# Nanobody substitutions against a Paenibacillus carrier domain

The target is a carrier domain-containing protein from Paenibacillus.

Target sequence: MNKFELVQSIISKIMNVPVEKVTLESVKSDFEHWDSLNQLNLVMELEAIFNVSIPIDEIANIDSVESILHILNSIHN

Starting nanobody, numbered sequentially along the chain: QLQLVESGGGLVQAGGSMRLSCAASRNISSYILGWHRQAPGKQRELVAKISSGGTNYADSVKGRFTISRDNTKNTVYLQMNSLKVEDTAVYYCAAYNPEIDEIYWGQGTQVTVSS

Co-folded model of the target and the binder:
């Protein structure tokens, strides 16, 4: 699966929504369950699946599918 | 409004150990907490972080560094063992509050590892 499809699956699982509701345009406010606890769960799952360590100041920038993909691309170079 | 004050840095010989502390001015139990470092001429990098979900470490420090916290003292620690010259940097405490989407930084503490 490509990066988007992996991120899509992670958000679907954590936010408890159908995978097709997660799009490239999706933002934090689109999801009822994207609260502070699930922000933490999202970071942990992203780190596990992509085998990365996300800097704390980059966690503050996670607010959308686009922001997640940007962060993942910058860490992988 | 959250203030973070690092302490415990200084000069240490390679192979030695050092413990950094970061005292927070208020309750931090719900925060993502951690340590970043910046060596001369390099970008700031994550060292370790801790949250209610566990800990995470940069590959360069795994097995040598341990992050921990004492919520009763609002304090985060970094135990650094088997120090290398490459660990020489300014170490910054960071805290992220996911409820209000805010990040806070300490002023930093210098760690210098001599050969």
């Amino acid at each position: 699966m490509n990066k988007f499809e992996l991120v899509q699956s992670i958000i679907s699982k954590i936010m408890n929504v159908p995978v097709e509701k997660v799009t490239l345009e999706s933002v934090k406010s689109d999801f009822e369950h994207w609260d502070s606890l699930n922000q933490l769960n999202l970071v942990m799952e992203l780190e596990a699946i992509f085998n990365v360590s996300i800097p704390i100041d980059e966690i503050a920038n996670i607010d959308s599918v686009e922001s997640i993909l940007h962060i993942l691309n910058s860490i992988h170079n | 409004q959250l203030q973070l004050v690092e302490s415990g840095g200084g000069l240490v010989q390679a192979g030695g150990s050092m413990r950094l502390s970061c005292a927070a001015s208020r309750n931090i139990s719900s925060y993502i907490l951690g340590w970043h470092r910046q060596a001369p001429g390099k970008q700031r990098e994550l060292v370790a972080k801790i949250s209610s979900g566990g800990t995470n470490y940069a590959d360069s420090v795994k097995g040598r560094f341990t992050i921990s916290r004492d919520n009763t003292k609002n304090t985060v620690y970094l135990q650094m063992n088997s120090l290398k010259v490459e660990d020489t940097a300014v170490y910054y405490c960071a805290a992220y509050n996911p409820e209000i989407d805010e990040i806070y930084w300490g002023q930093g503490t210098q760690v210098t590892v001599s050969s």

All structures and binding effects described here are computed, not measured.

## 1. G53W, A94V, I103L

In the starting binder, CDR2 Gly53 only grazes target Leu40 and Met44. In CDR3, Ala94 rests on target Ile56, and Ile103 on Ile56 and Asp57. With G53W, A94V and I103L, predicted binding comes out stronger than at the start, and this variant becomes the working design.

Trp53 covers target Leu37, Leu40 and Met44. Val94 stays on Ile56, joined by binder Ile32, while Leu103 keeps only Asp57. Burying the hydrophobic patch under an indole ring probably helps, though no substitution is tested alone.

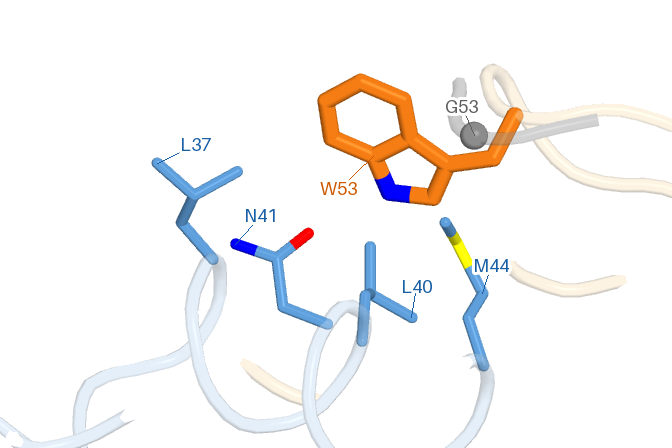
G53W beside target Leu37, Leu40 and Met44, with the old side chain gray, the new one orange and the target's residues blue. Each close-up shows one of several predicted models, with close polar atoms joined by dashes; the discussion ignores those that don't recur across predictions.

## 2. N56R, P98A, L103T

Binder Asn56 in CDR2 hydrogen-bonds to target Glu47 and Ser53, while CDR3 Pro98 and Leu103 touch target Ser36 and Asp57, respectively. With N56R, P98A and L103T, the binder is predicted to outperform the working design, and all three carry forward.

Arg56 forms a salt bridge with target Glu47, lies against Ser53 and hydrogen-bonds to the Val52 backbone. Ala98 adds target Leu40, and Thr103 keeps Asp57. Elsewhere, binder Asp101 reaches target Ala60, while Trp53 loses Leu37 and binder Tyr57 loses its backbone bond to Ser53. The new charge pair is a plausible contributor to the shared gain.

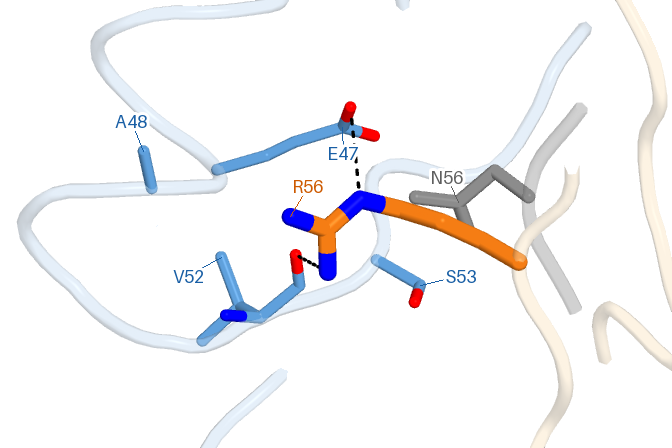
N56R with target Glu47, Val52 and Ser53.

## 3. D101L, T103Y

In the binder's CDR3, Asp101 touches target Ala60 and Thr103 touches target Asp57. In the D101L, T103Y variant, the modelled bond with the target is far weaker than in the working design, which stays in place.

No reliable pose emerges. Both substitutions put bulkier, more hydrophobic groups near a partly charged surface, which may suit it poorly.

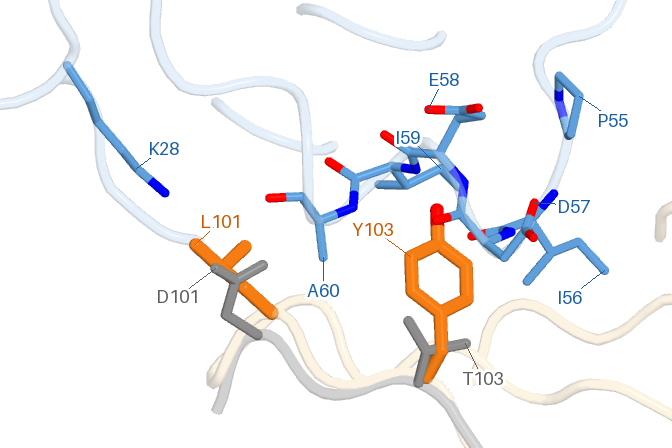
D101L and T103Y laid onto the working design's pose, near target Lys28, Asp57 and Ala60.

## 4. W53R, V94W, Y96I

Binder Trp53 lies on target Leu40 and Met44, Val94 on target Ile56, and CDR3 Tyr96 on target Leu40, Ile59 and Ala60. With W53R, V94W and Y96I, computed binding comes out weaker than for the working design, and the variant is dropped.

The binder docks differently. Arg53 meets target Glu25 and pairs with Asp30, while Trp94 and Ile96 sit on target Glu66 and His70, with Ile96 also on Leu69. Changing three hydrophobic contacts at once probably spoils the fit to the original site.

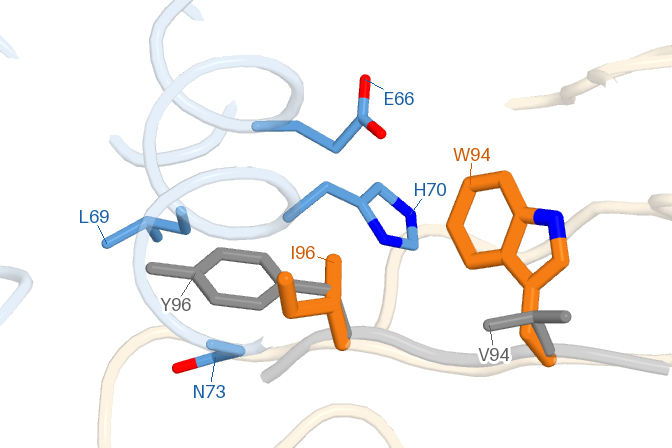
Y96I and V94W near target Glu66, Leu69 and His70, with the earlier binder laid onto the variant's pose.

## 5. S30G, S51A

Neither Ser30 in the binder's CDR1 nor Ser51 in its CDR2 holds a lasting target contact. With S30G and S51A, the binder is expected to outperform the working design, and both substitutions are kept.

Gly30 merely brushes target Leu40, and Ala51 has no steady partner. However, binder Trp53 gains target Val43, and Arg56 adds packing against target Val52 and a hydrogen bond to the Glu47 backbone. The benefit may be indirect, with smaller residues letting the loops settle.

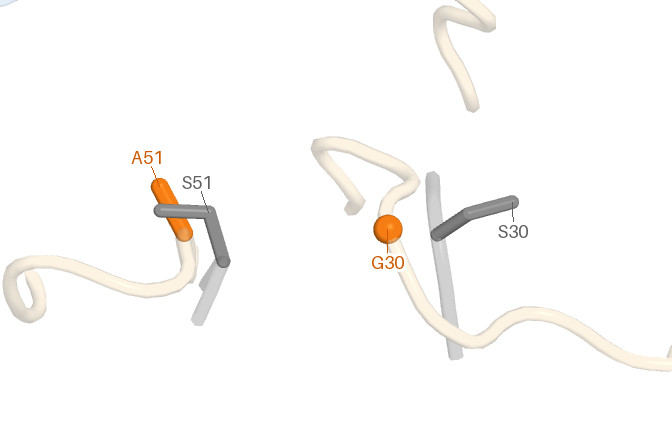
S30G and S51A, with no target residue close enough to draw.

## 6. W53D, T103W

Binder Trp53 now covers target Leu40, Val43 and Met44, and Thr103 touches target Asp57. In the W53D, T103W variant, predicted binding is much weaker than in the working design, so neither is kept.

The model cannot place the binder with confidence. Aspartate would put a charge against a hydrophobic patch, and tryptophan may be too large beside Asp57.

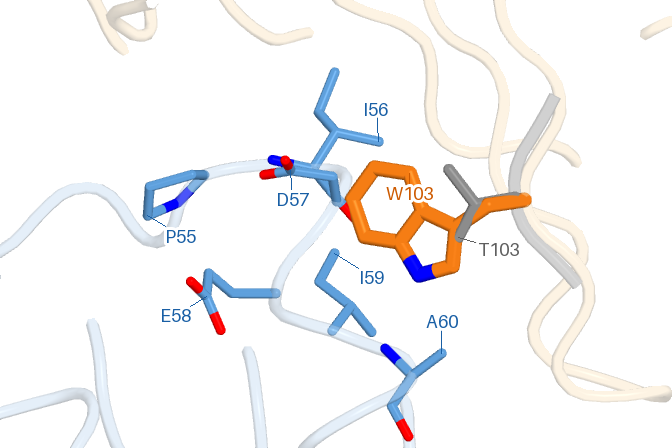
T103W laid onto the working design's pose, near target Ile56, Asp57 and Ala60.

## 7. I32P, V94I, Y96H

Binder Ile32 in CDR1 and Tyr96 share target Leu40 and Ile59, with Tyr96 also on Ala60. Binder Val94 rests on target Ile56. With I32P, V94I and Y96H, modelled binding comes out far weaker, and the working design stands.

There is no dependable pose to inspect. Proline may distort CDR1, histidine offers a smaller, more polar ring, and isoleucine could crowd Ile56.

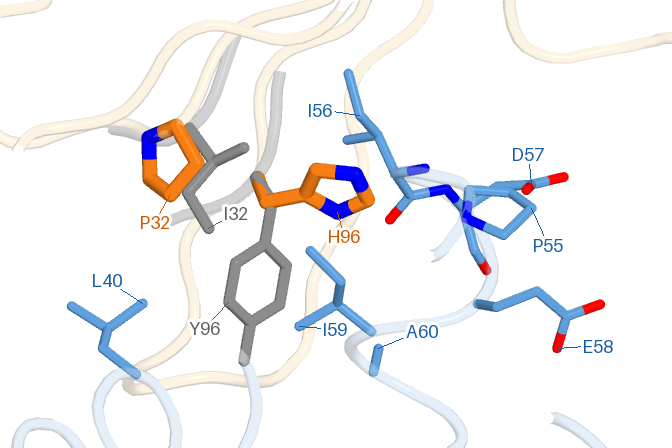
Y96H and I32P laid onto the working design's pose, near target Leu40, Ile59 and Ala60.

## 8. Y96T, E99R

In CDR3, binder Tyr96 spans target Leu40, Ile59 and Ala60, while Glu99 grazes target Ser36. With Y96T and E99R, the binder is predicted to underperform the working design by a wide margin, and both are discarded.

Its placement is uncertain. Threonine is probably too short to replace the aromatic ring, although the charge reversal at position 99 may also matter.

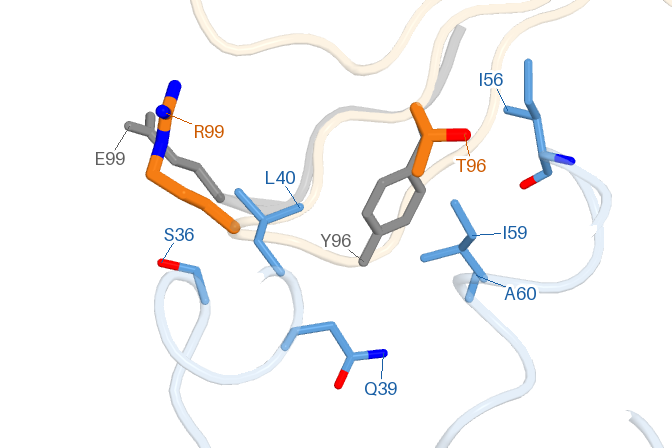
Y96T and E99R laid onto the working design's pose, near target Ser36, Leu40 and Ile59.

## 9. W53G, V94A, E99D

Binder Trp53 covers target Leu40, Val43 and Met44, Val94 meets target Ile56, and Glu99 skims target Ser36. In the W53G, V94A, E99D variant, the computed bond with the target is far weaker than in the working design, which is retained.

Gly53 hardly reaches Met44, Ala94 still touches Ile56, and Asp99 hydrogen-bonds to Ser36. Binder Arg44 gains a salt bridge to target Asp57, while binder Leu46 and Arg56 each lose some packing. The added polar contacts apparently cannot replace the lost hydrophobic cover.

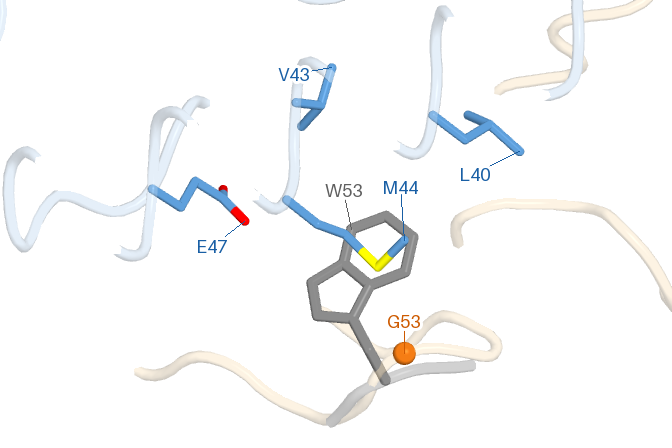
W53G with target Leu40, Val43 and Met44.

## 10. G34D, Y57F, Y96L

Binder Gly34 in CDR1 just reaches target Ile56, Tyr57 in CDR2 brushes target Ser53, and Tyr96 lies on target Leu40, Ile59 and Ala60. With G34D, Y57F and Y96L, predicted binding comes out much weaker than for the working design, and none carries forward.

No clear pose results. Asp34 might bury a charge beside Ile56, and leucine lacks the reach and flat face of tyrosine.

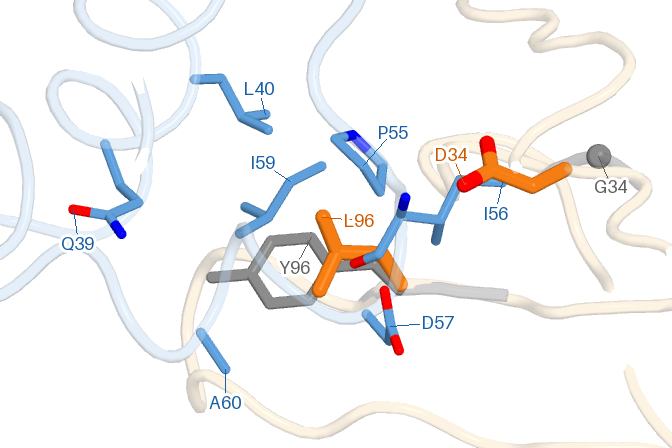
Y96L and G34D laid onto the working design's pose, near target Leu40, Ile56 and Ile59.

## 11. G34Y, R56N, D101P

Binder Gly34 grazes target Ile56, and Arg56 engages target Glu47, Val52 and Ser53. Binder Asp101 forms a salt bridge with target Lys28 and touches Ala60. With G34Y, R56N and D101P, the binder is expected to fall far short of the working design and is set aside.

The model finds no trustworthy arrangement. Two salt bridges would be lost, and tyrosine may not fit where glycine sits.

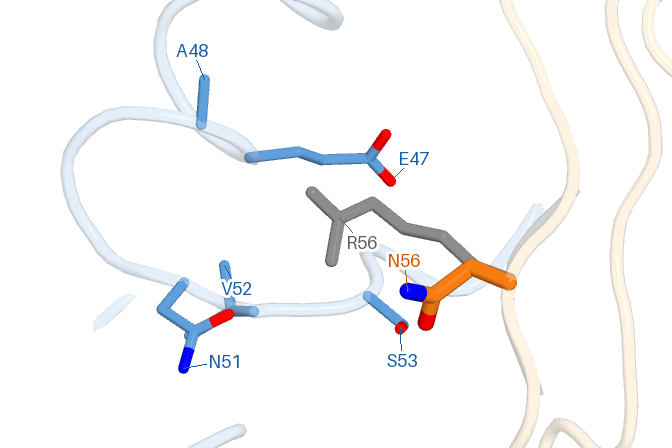
R56N laid onto the working design's pose, near target Glu47, Val52 and Ser53.

## 12. G30I, R56F, T103Y

Binder Gly30 brushes target Leu40, Arg56 bonds to target Glu47 and Val52, and Thr103 rests on target Asp57. In the G30I, R56F, T103Y variant, modelled binding is far weaker than in the working design, which remains unchanged.

The pose is unresolved. Phenylalanine supplies neither arginine's charge nor its hydrogen bonds, a likely cost, and the added bulk at positions 30 and 103 may compound it.

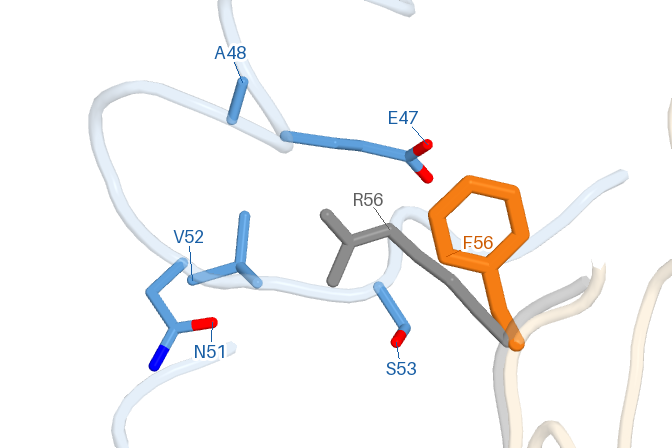
R56F laid onto the working design's pose, near target Glu47, Val52 and Ser53.

## 13. L33Y, D101Q, T103L

Binder Leu33 in CDR1 skims target Ile56, Asp101 meets target Lys28 and Ala60, and Thr103 touches target Asp57. With L33Y, D101Q and T103L, computed binding comes out far weaker than for the working design, and the variant is dropped.

Tyr33 still only skims Ile56, Leu103 contacts Ile56 and Asp57, and Gln101 scarcely reaches Lys28. Binder Leu46 and Arg56 lose some packing. The missing Lys28 salt bridge is a plausible cause, though Tyr33 could also disturb its loop. Leu103 is a less obvious suspect, since it is part of the gain in variant 1.

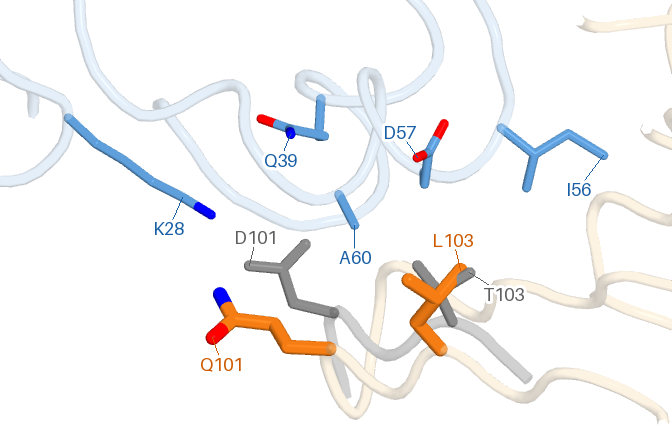
T103L and D101Q with target Lys28, Ile56, Asp57 and Ala60.

## 14. W53D, V94A

Binder Trp53 sits over target Leu40, Val43 and Met44, and Val94 against target Ile56. With W53D and V94A, the binder is predicted to underperform the working design severely, so neither is adopted.

As in variant 6, which also carries Asp53, no reliable pose appears. This supports the inference that the hydrophobic patch disfavors a small charged residue, although W53D is never tested alone.

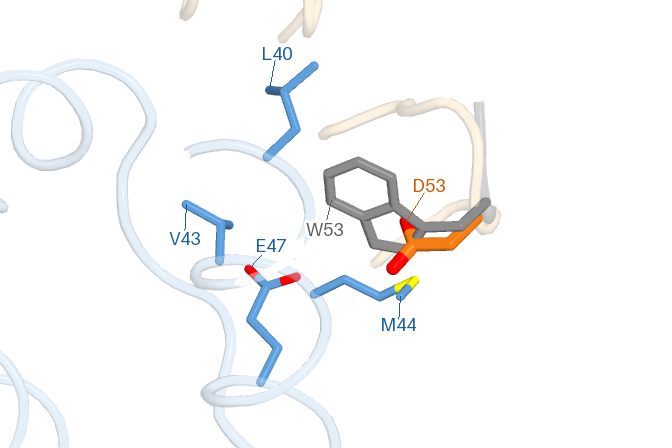
W53D laid onto the working design's pose, near target Leu40, Val43 and Met44.

## 15. R56D, Y57L, Y96V

Binder Arg56 pairs with target Glu47, Tyr57 grazes target Ser53, and Tyr96 spans target Leu40, Ile59 and Ala60. In the R56D, Y57L, Y96V variant, the expected bond with the target is much weaker, and the working design stays.

The binder has no well-defined placement. Asp56 would probably repel Glu47, and valine would fill little of the space that tyrosine leaves.

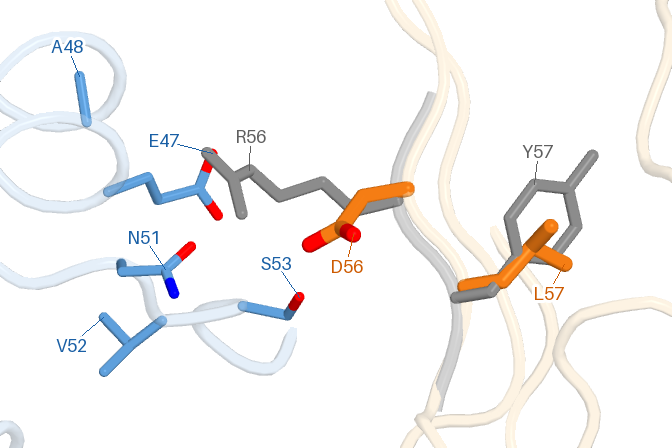
R56D and Y57L laid onto the working design's pose, near target Glu47, Val52 and Ser53.

## 16. L33T, G34S, Y96R

Binder Leu33 and Gly34 both lightly touch target Ile56, while Tyr96 covers target Leu40, Ile59 and Ala60. With L33T, G34S and Y96R, predicted binding comes out far weaker than for the working design, and all three are discarded.

The model settles on no firm pose. Arginine would bring a charge onto nonpolar side chains, and the other substitutions may reshape CDR1.

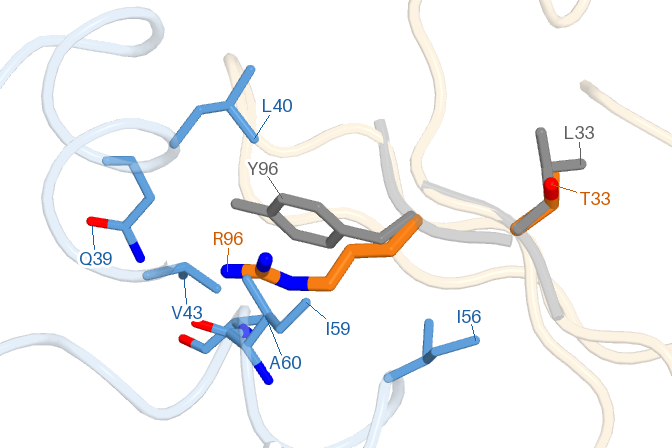
Y96R and L33T laid onto the working design's pose, near target Leu40, Ile56 and Ile59.

## 17. R56L, V94A, D101R

Binder Arg56 and Asp101 form salt bridges with target Glu47 and Lys28, respectively, and Val94 touches target Ile56. With R56L, V94A and D101R, the binder is computed to perform far below the working design and is not kept.

Its contacts cannot be read reliably. Leucine cannot pair with Glu47, and Arg101 would face a like charge in Lys28, so electrostatics probably contribute.

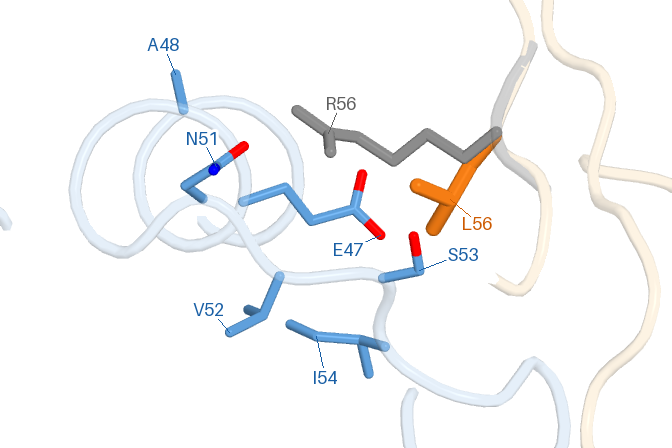
R56L laid onto the working design's pose, near target Glu47, Val52 and Ser53.

## 18. A95M, A98H, D101M

In the binder's CDR3, Ala95 brushes target Ile56, Ala98 fits against target Ser36 and Leu40, and Asp101 meets target Lys28 and Ala60. In the A95M, A98H, D101M variant, modelled binding is far weaker than in the working design, which is retained.

No convincing pose is found. Larger side chains may not fit at the two alanine sites, and methionine gives up the charge that pairs with Lys28.

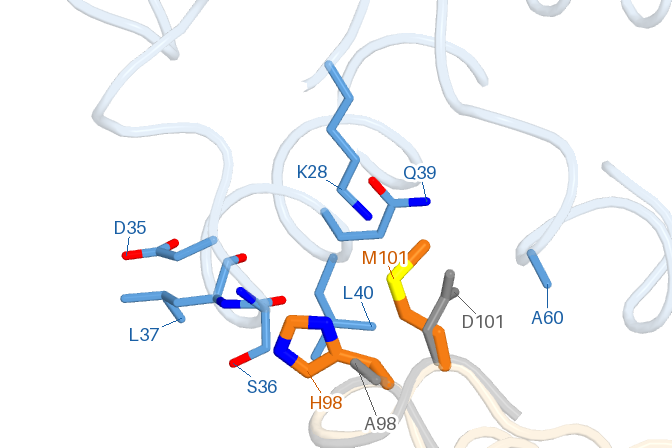
D101M and A98H laid onto the working design's pose, near target Lys28, Ser36 and Leu40.

## 19. W53G, V94A

Binder Trp53 covers target Leu40, Val43 and Met44, and Val94 rests on target Ile56. With W53G and V94A, both returns to the starting residues, predicted binding comes out far weaker, and the working design stands.

Ala94 keeps Ile56, which binder Ile32 also reaches, but Gly53 only grazes Met44. The loss resembles that of variant 9 without needing E99D. The contacts point to the missing indole as the likelier cause, though valine may contribute.

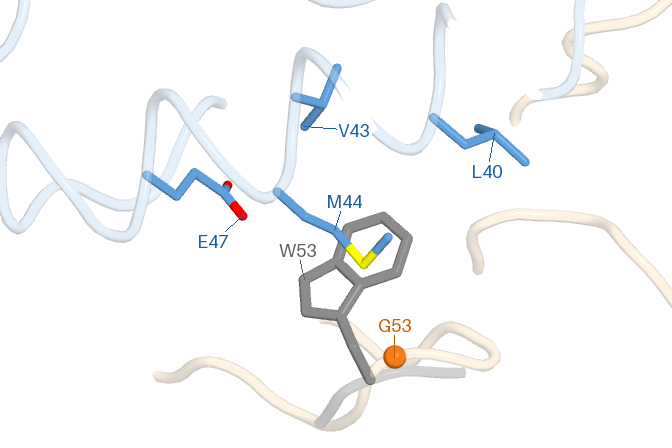
W53G beside target Leu40, Val43, Met44 and Glu47.

## The final design

The best design is variant 5, which is predicted to bind far better than the start. It carries S30G, S51A, G53W, N56R, A94V, P98A and I103T.

Final sequence: QLQLVESGGGLVQAGGSMRLSCAASRNISGYILGWHRQAPGKQRELVAKIASWGTRYADSVKGRFTISRDNTKNTVYLQMNSLKVEDTAVYYCVAYNAEIDETYWGQGTQVTVSS

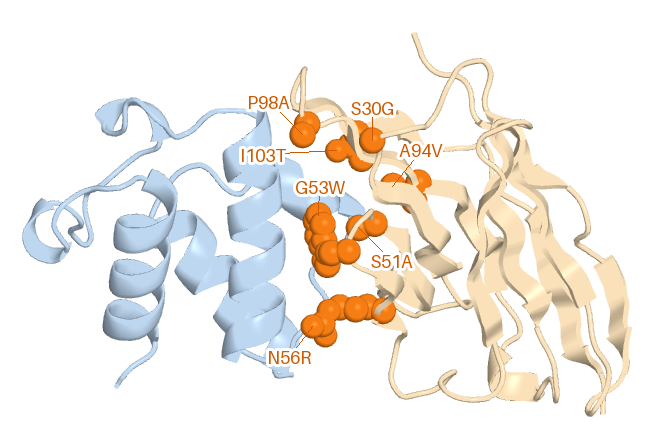
The whole final complex, with the target pale blue, the binder pale orange and the side chains that differ from the start as orange spheres.

## What this target wants from a binder

The predictions favor broad hydrophobic cover of the target's helices. Binder position 53 suits a large aromatic over target Leu40, Val43 and Met44, while binder Tyr96 and Ile32 share target Leu40 and Ile59. Target Ile56 is met by binder Val94 and framework residues His36 and Leu46, with His36 also bonding to its backbone.

Around this core, the predictions favor matched charges: binder Lys49 and Arg56 at target Glu47, both also bonding to the target's backbone, and binder Asp101 at target Lys28. Small side chains suit binder positions 30, 51 and 98, and a modest one at 103 shares target Asp57 with framework Trp105.

The predictions disfavor glycine or a charge at binder position 53, replacement of Tyr96, loss of the charges at 56 and 101, large aromatics at 103, and changes to CDR1 positions 32 to 34. Every variant combines substitutions, so these preferences are inferences from recurring patterns.